Side-chain swaps in a minibinder against TPD1

Target, the TPD1 protein from Petrosaviidae: MSLKVEERMGEEGLCSKEDILLYQGETAPLPNGIPTYTVQILNTCAGSCAVGVIHVRCGWFSSARLINPRVFRRLSFDDCLVNDGAAIAPGDSVSFQYANSFPYPLSVASGAC

Starting minibinder, 85 residues: QSIPVSLAAALTKIAIRMNKIKEKGNLSPEDKIELKMLEVSRAIREKYGPKYGISPEIQEEINSYVKKKDYESAEKILDKLLEEQ

In silico complex, binder last:
């Protein structure tokens, strides 16, 4: 038997922004022909950390369909806020649909326990 | 022939966003850049069709200046593009 890990690993050490997964897929366009995309943001953290203050890199994000701003909104160029900064518990997700001529290359930039 | 549905959809999306920015009132420097980008994009799509826009290389240059908060340089690029349309 050999030593495996000597440093203590707290619950925060089990969770980070890399445990926040973002998926998006194309959905049916609006009646006016603008394409739509459905986004799901999921906390896959193995620990107990509800990850909050989640920011997403989003370019010049804008949607022709209203998105509940408490769910997702752009604060400034390339900086969008998820869940109005509120935490997403392990195993939980938030989702929304946006309308644009192309899919935005969305990626998680930050989050905090 | 009438404007294809995809051109109309693209122009409608641009118009919606432009109106939302204008409704803010006190526009930030980023808001002013975004409005000018939308004007350029609209002009390009009206001239060449819905699949056309600011090239990826030029878009990255504009975005790089905005990240640095060099709004004057970003605006100069956009002004030149508008002149070329």
């Amino acid at each position: 038997m050999s030593l495996k890990v000597e440093e203590r690993m707290g619950e925060e050490g089990l969770c980070s922004k890399e445990d926040i997964l973002l998926y998006q897929g194309e959905t049916a366009p609006l009646p006016n022909g603008i394409p739509t995309y459905t986004v799901q943001i999921l906390n896959t953290c193995a620990g107990s950390c509800a990850v909050g203050v989640i920011h997403v890199r989003c370019g010049w994000f804008s949607s022709a369909r209203l998105i509940n701003p408490r769910v997702f909104r752009r604060l400034s160029f390339d900086d969008c806020l998820v869940n109005d900064g509120a935490a997403i518990a392990p195993g939980d997700s938030v989702s929304f649909q946006y309308a644009n001529s192309f899919p935005y290359p969305l990626s998680v930039a930050s989050g905090a326990c | 022939q009438s404007i294809p549905v995809s051109l109309a959809a693209a122009l409608t999306k641009i118009a919606i966003r432009m109106n939302k920015i204008k409704e803010k009132g006190n526009l930030s420097p980023e808001d002013k850049i975004e409005l000018k980008m939308l004007e350029v994009s609209r002009a390009i799509r009206e001239k060449y069709g819905p699949k056309y826009g600011i090239s990826p290389e030029i878009q990255e240059e504009i975005n790089s200046y905005v990240k640095k908060k060099d709004y004057e340089s970003a605006e100069k690029i956009l002004d030149k593009l508008l002149e070329e349309q």

The site consists mostly of target loops. Binder helix 1 lies against target Gly33, Ile34, Ser62, Ala64 and Asn100, while helices 2 and 3 gather around target Trp60 and Phe77. Target Arg74, on a strand, adds a positive charge. All structures and binding outcomes here are computational estimates, and none has been measured. Each candidate is made from the baseline, the best design so far, and residues belong to the binder unless assigned to the target.

1. The Ala9Arg, Ile16Val, Glu30His form is predicted to grip the target far less tightly. In the baseline, Ala9 fits against target Gly33 and Ile34, Ile16 meets target Ala64, and Glu30 hydrogen-bonds to the backbone of target Phe77. The candidate cannot be placed reliably. Arginine may crowd the loop, but its effect is not separable from the others.

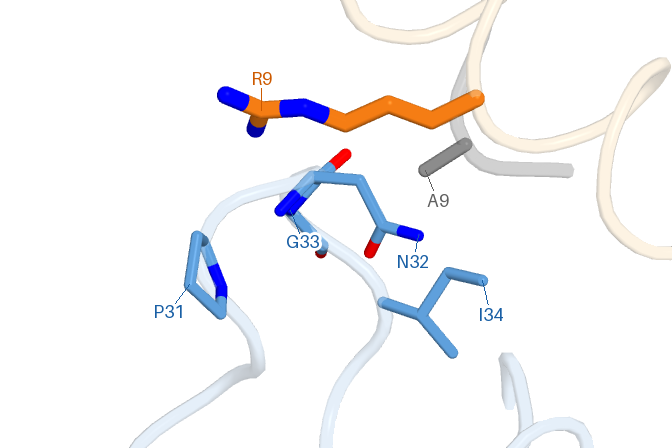
Ala9Arg overlaid on the baseline pose near target Gly33 and Ile34, with the old side chain gray, the new one orange and target residues blue. Dashes in these pictures mark polar contacts in a single prediction; the text follows the consensus of the predictions, so the two can differ.

2. Predicted binding with Pro56Lys worsens sharply. Pro56, in helix 3, has no steady contact with the target, yet the candidate has no dependable binding mode. The contacts do not explain this; proline's rigid ring may help shape the binder itself.

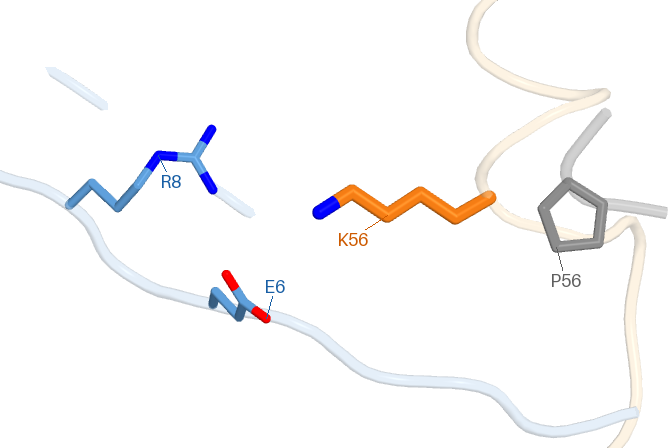
Pro56Lys, with target Glu6 and Arg8.

3. The binder is modified through Ala10Leu, Ile16Leu and Ile33Leu, and its computed affinity falls steeply. Baseline Ala10 grazes target Ser101, while Ile16 and Ile33 rest against target Ala64 and Trp60, respectively. The new contacts are uncertain. All three positions stay nonpolar, which suggests a problem of size or shape.

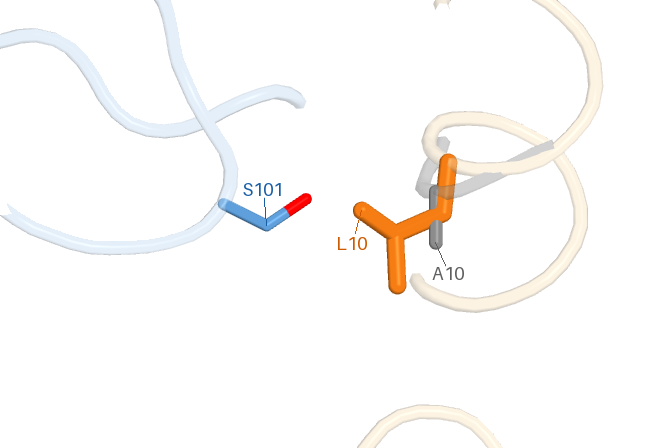
Ala10Leu overlaid on the baseline pose, with target Ser101.

4. The Lys13Leu, Arg17Met, Lys67Arg candidate is expected to bind the target worse. Leu13 touches target Ala64 but gives up lysine's contact with target Ile34 and its hydrogen bonds to target Ser62 and Asn100. Ala9 and Ile16 also lose their hold on target Gly33 and Ala64. Met17 still meets target Ser62, and Arg67 adds a salt bridge to target Asp78, apparently too little to offset the losses along helix 1.

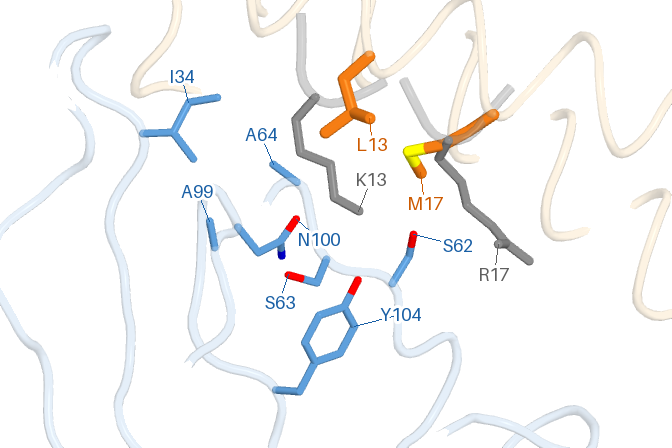
Lys13Leu and Arg17Met, with target Ile34, Ser62, Ala64 and Asn100.

5. Set against the baseline, Lys67Tyr underperforms by a wide predicted margin. Lys67, in helix 3, lies against target Phe77. Tyrosine could in principle stack with that ring, but no convincing complex emerges, and the contacts leave the reason open.

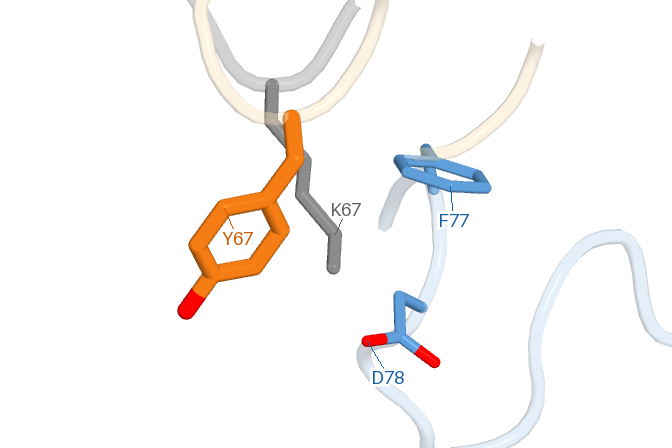
Lys67Tyr, with target Phe77 and Asp78.

6. The Thr12Leu, Lys13Leu, Val66Trp form is modelled as gripping far less tightly. Baseline Thr12 only skims target Asn32 and Ile34, whereas Val66 nestles against target Trp60 and Phe77. The candidate's placement is unresolved. Leucine cannot supply the hydrogen bonds of Lys13, and tryptophan may be too large beside the target's rings.

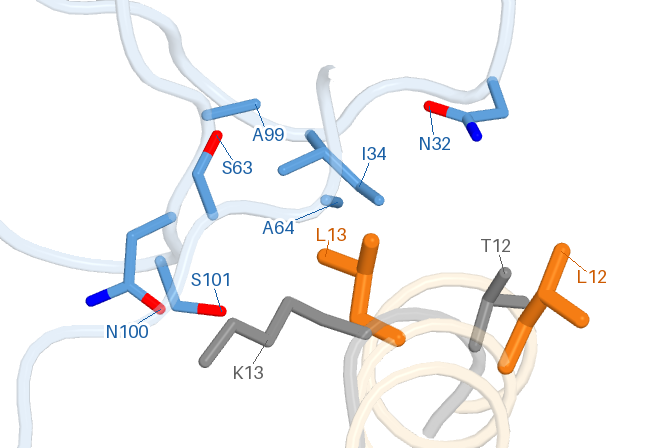
Lys13Leu and Thr12Leu overlaid on the baseline pose, with target Asn32, Ile34 and Asn100.

7. Computed binding with Lys20Tyr, Ile33Tyr and Asn63Phe worsens greatly. In the baseline, Lys20 brushes target Ser63, Ile33 leans on target Trp60, and Asn63 hydrogen-bonds to that tryptophan. No trustworthy arrangement is found for the candidate. Added aromatic bulk and removal of the Asn63 amide are both plausible causes.

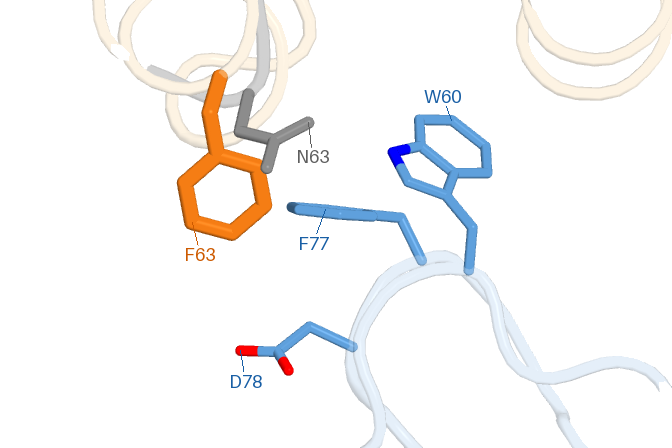
Asn63Phe overlaid on the baseline pose, with target Trp60 and Phe77.

8. With Ala9Ile, Lys13Phe and Ser41Ile, the binder's predicted affinity falls far. Ser41 has no consistent target contact, but Ala9 and Lys13 both adjoin target Ile34. The new contacts cannot be assigned. Isoleucine may overfill the space at position 9, and phenylalanine lacks lysine's hydrogen-bonding tip.

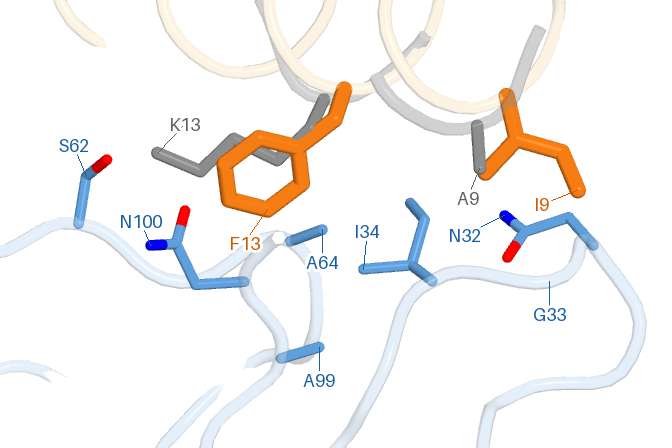
Lys13Phe and Ala9Ile overlaid on the baseline pose, with target Gly33, Ile34, Ser62 and Asn100.

9. The Ile33Leu candidate is predicted to bind much worse. Ile33, in helix 2, sits against target Trp60, and with leucine the binder no longer docks reliably. Because the two are isomers, branching appears to matter here. This swap alone could account for the loss in candidate 3, though its companions there need not be harmless.

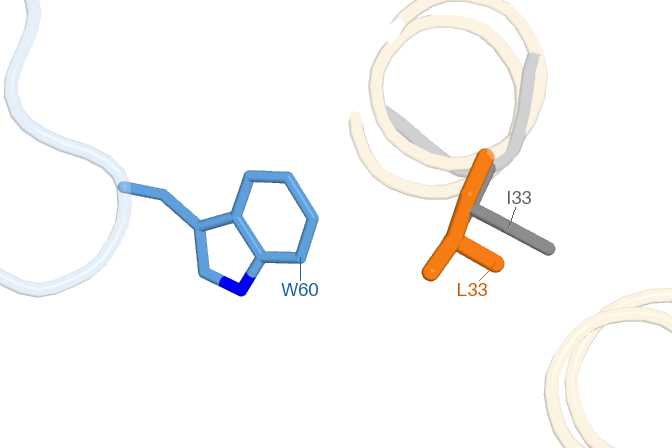
Ile33Leu overlaid on the baseline pose, with target Trp60.

10. The set Ala9Ile, Glu57Lys, Asn63Ile falls far short of the baseline in predicted binding. Glu57 makes no lasting target contact, and the candidate's position is uncertain. The swaps repeat two earlier suspects without isolating either: bulk beside target Gly33 and Ile34, and removal of the hydrogen bond to target Trp60.

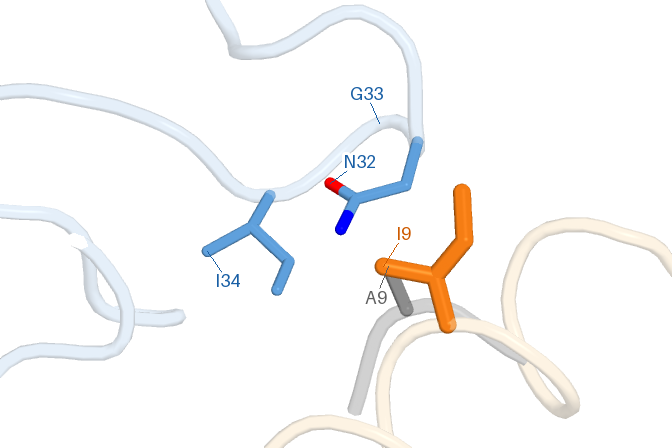
Ala9Ile overlaid on the baseline pose, with target Asn32, Gly33 and Ile34.

11. The Glu34Ala, Arg45Tyr, Lys67Thr form is expected to grip much less tightly. Baseline Glu34 touches target Trp60 and forms a salt bridge with target Arg74, Lys67 meets target Phe77, and Arg45 has no regular target partner. The candidate finds no clear seat. Losing the salt bridge is a reasonable but unisolated explanation, and the starting design remains the baseline.

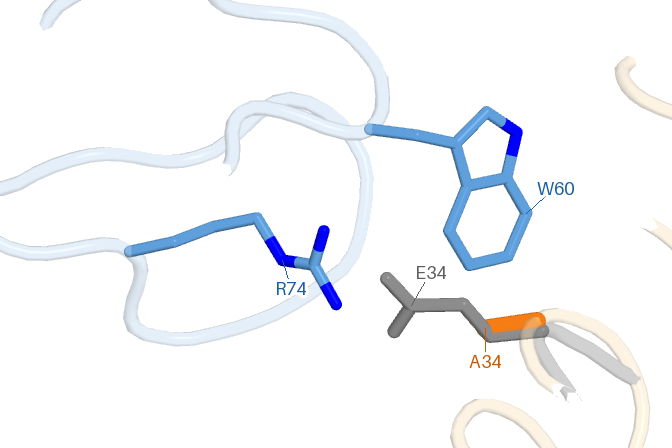
Glu34Ala overlaid on the baseline pose, with target Trp60 and Arg74.

12. Predicted binding with Arg17Gln improves greatly. Arg17 contacts target Ser62 but holds a positive charge close to target Arg74. Neutral glutamine keeps the contact and may relieve that repulsion. The hydrogen bond from Lys13 to target Ser62 also shifts to the serine's backbone. This candidate becomes the baseline.

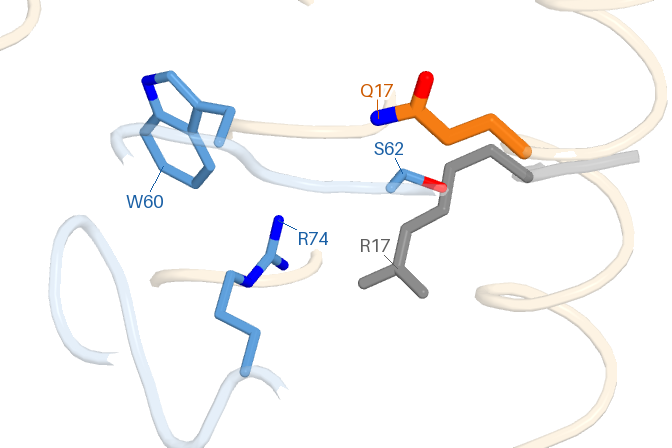
Arg17Gln, with target Trp60, Ser62 and Arg74.

13. The binder is modified through Gln17Arg, Lys20Gln and Gln59Met, and its computed affinity rises. Arg17 returns beside target Arg74, Lys13 resumes its earlier bond to target Ser62, and Glu30 loses a contact with target Trp60. Gln20 hydrogen-bonds to the backbone of target Ser63, as Lys20 does in the baseline, and position 59 grazes target Trp60 before and after. These contacts do not explain the gain, but Arg17 is evidently tolerable. One inference fitting this candidate and the previous one is that helix 1 benefits from shedding a positive charge at either 17 or 20. All three swaps carry forward.

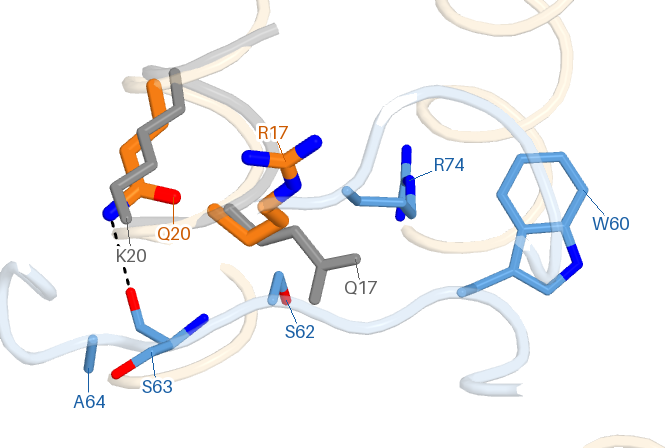
Gln17Arg and Lys20Gln, with target Ser62, Ser63 and Arg74.

14. The Asn63Arg candidate is modelled as binding far worse. Asn63 hydrogen-bonds to target Trp60 and lies against target Phe77, while the arginine form has no credible placement. Together with the phenylalanine and isoleucine candidates, this suggests a need for a compact polar side chain.

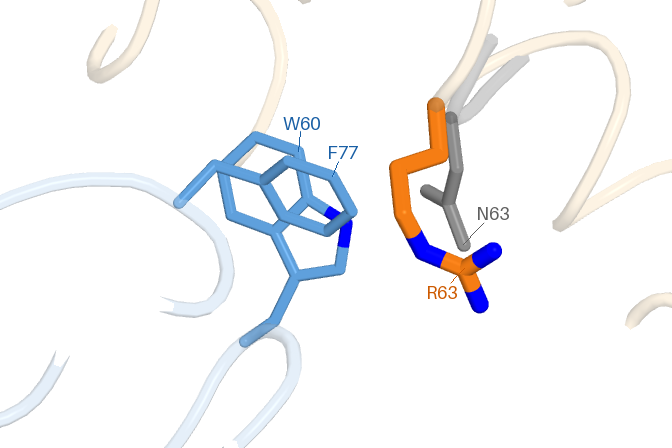
Asn63Arg overlaid on the baseline pose, with target Trp60 and Phe77.

15. The set Ala9Ile, Lys13Phe, Glu30Lys heavily underperforms the baseline in predicted binding. Baseline Ala9 and Lys13 engage the loops around target Ile34, and Glu30 contacts target Ser76 and bonds to the backbone of target Phe77. The candidate's contacts are indeterminate. Lysine cannot replace glutamate as a hydrogen-bond acceptor, but the other two swaps, shared with candidate 8, may suffice for the loss.

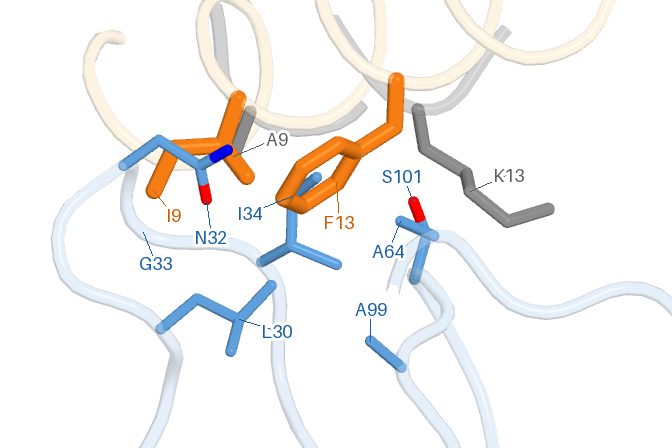
Lys13Phe and Ala9Ile overlaid on the baseline pose, with target Gly33, Ile34 and Ala64.

16. The Ile16Leu form is predicted to grip less tightly. Ile16 fits against target Ala64, whereas leucine only brushes target Ala64 and Ile34. Thr12 also loses its packing against target Ile34, and Gln20 its bond to the backbone of target Ser63. Altered branching seems to loosen the seating of helix 1, and the swap is not kept.

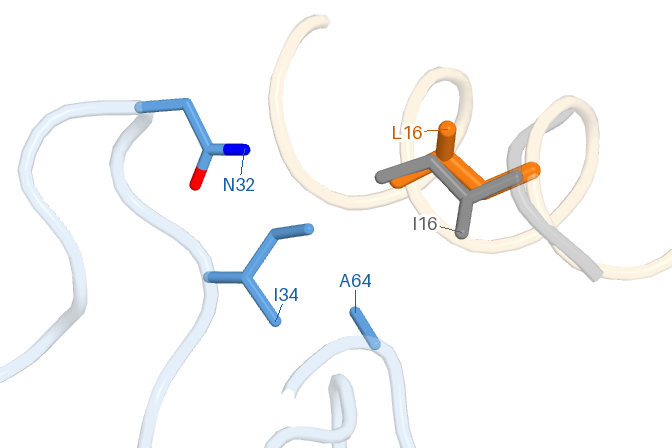
Ile16Leu, with target Asn32, Ile34 and Ala64.

The best design overall is candidate 13: QSIPVSLAAALTKIAIRMNQIKEKGNLSPEDKIELKMLEVSRAIREKYGPKYGISPEIMEEINSYVKKKDYESAEKILDKLLEEQ

It differs from the start only by Lys20Gln and Gln59Met, and is predicted to bind far better, with a confidently modelled interface.

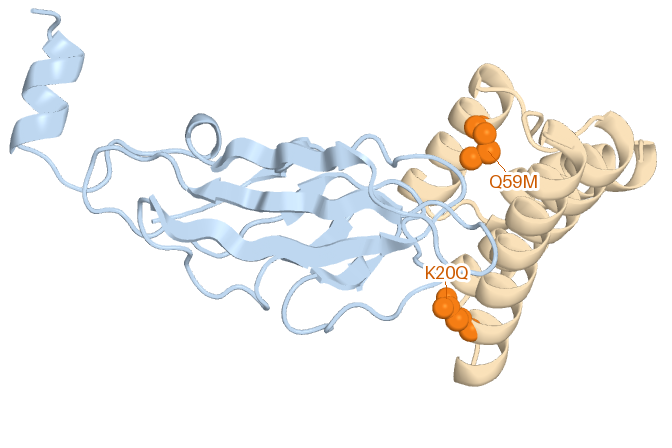
The final complex, with the target pale blue, the binder pale orange, and the Lys20Gln and Gln59Met side chains as orange spheres.

The predictions favor a close nonpolar fit around target Trp60, supplied by Ile33, Met37 and Val66, with compact Asn63 providing a hydrogen bond. Acidic side chains suit positions 30 and 34, facing the backbone of target Phe77 and the charge of target Arg74. Along helix 1, they favor small Ala9 and Thr12 near target Ile34, Lys13 bonding to target Ser62 and Asn100, and Ile16 against target Ala64, although several of these preferences rest on combined swaps. Neutral glutamine is favored at 17, or at 20 when accompanied by Met59.

The clearest things to avoid, each shown by a single swap, are leucine at 16 or 33, lysine for Pro56, arginine at 63 and tyrosine at 67. Combined swaps also argue against enlarging Ala9 or trading the hydrogen bonds of Lys13 and Asn63 for hydrophobic bulk.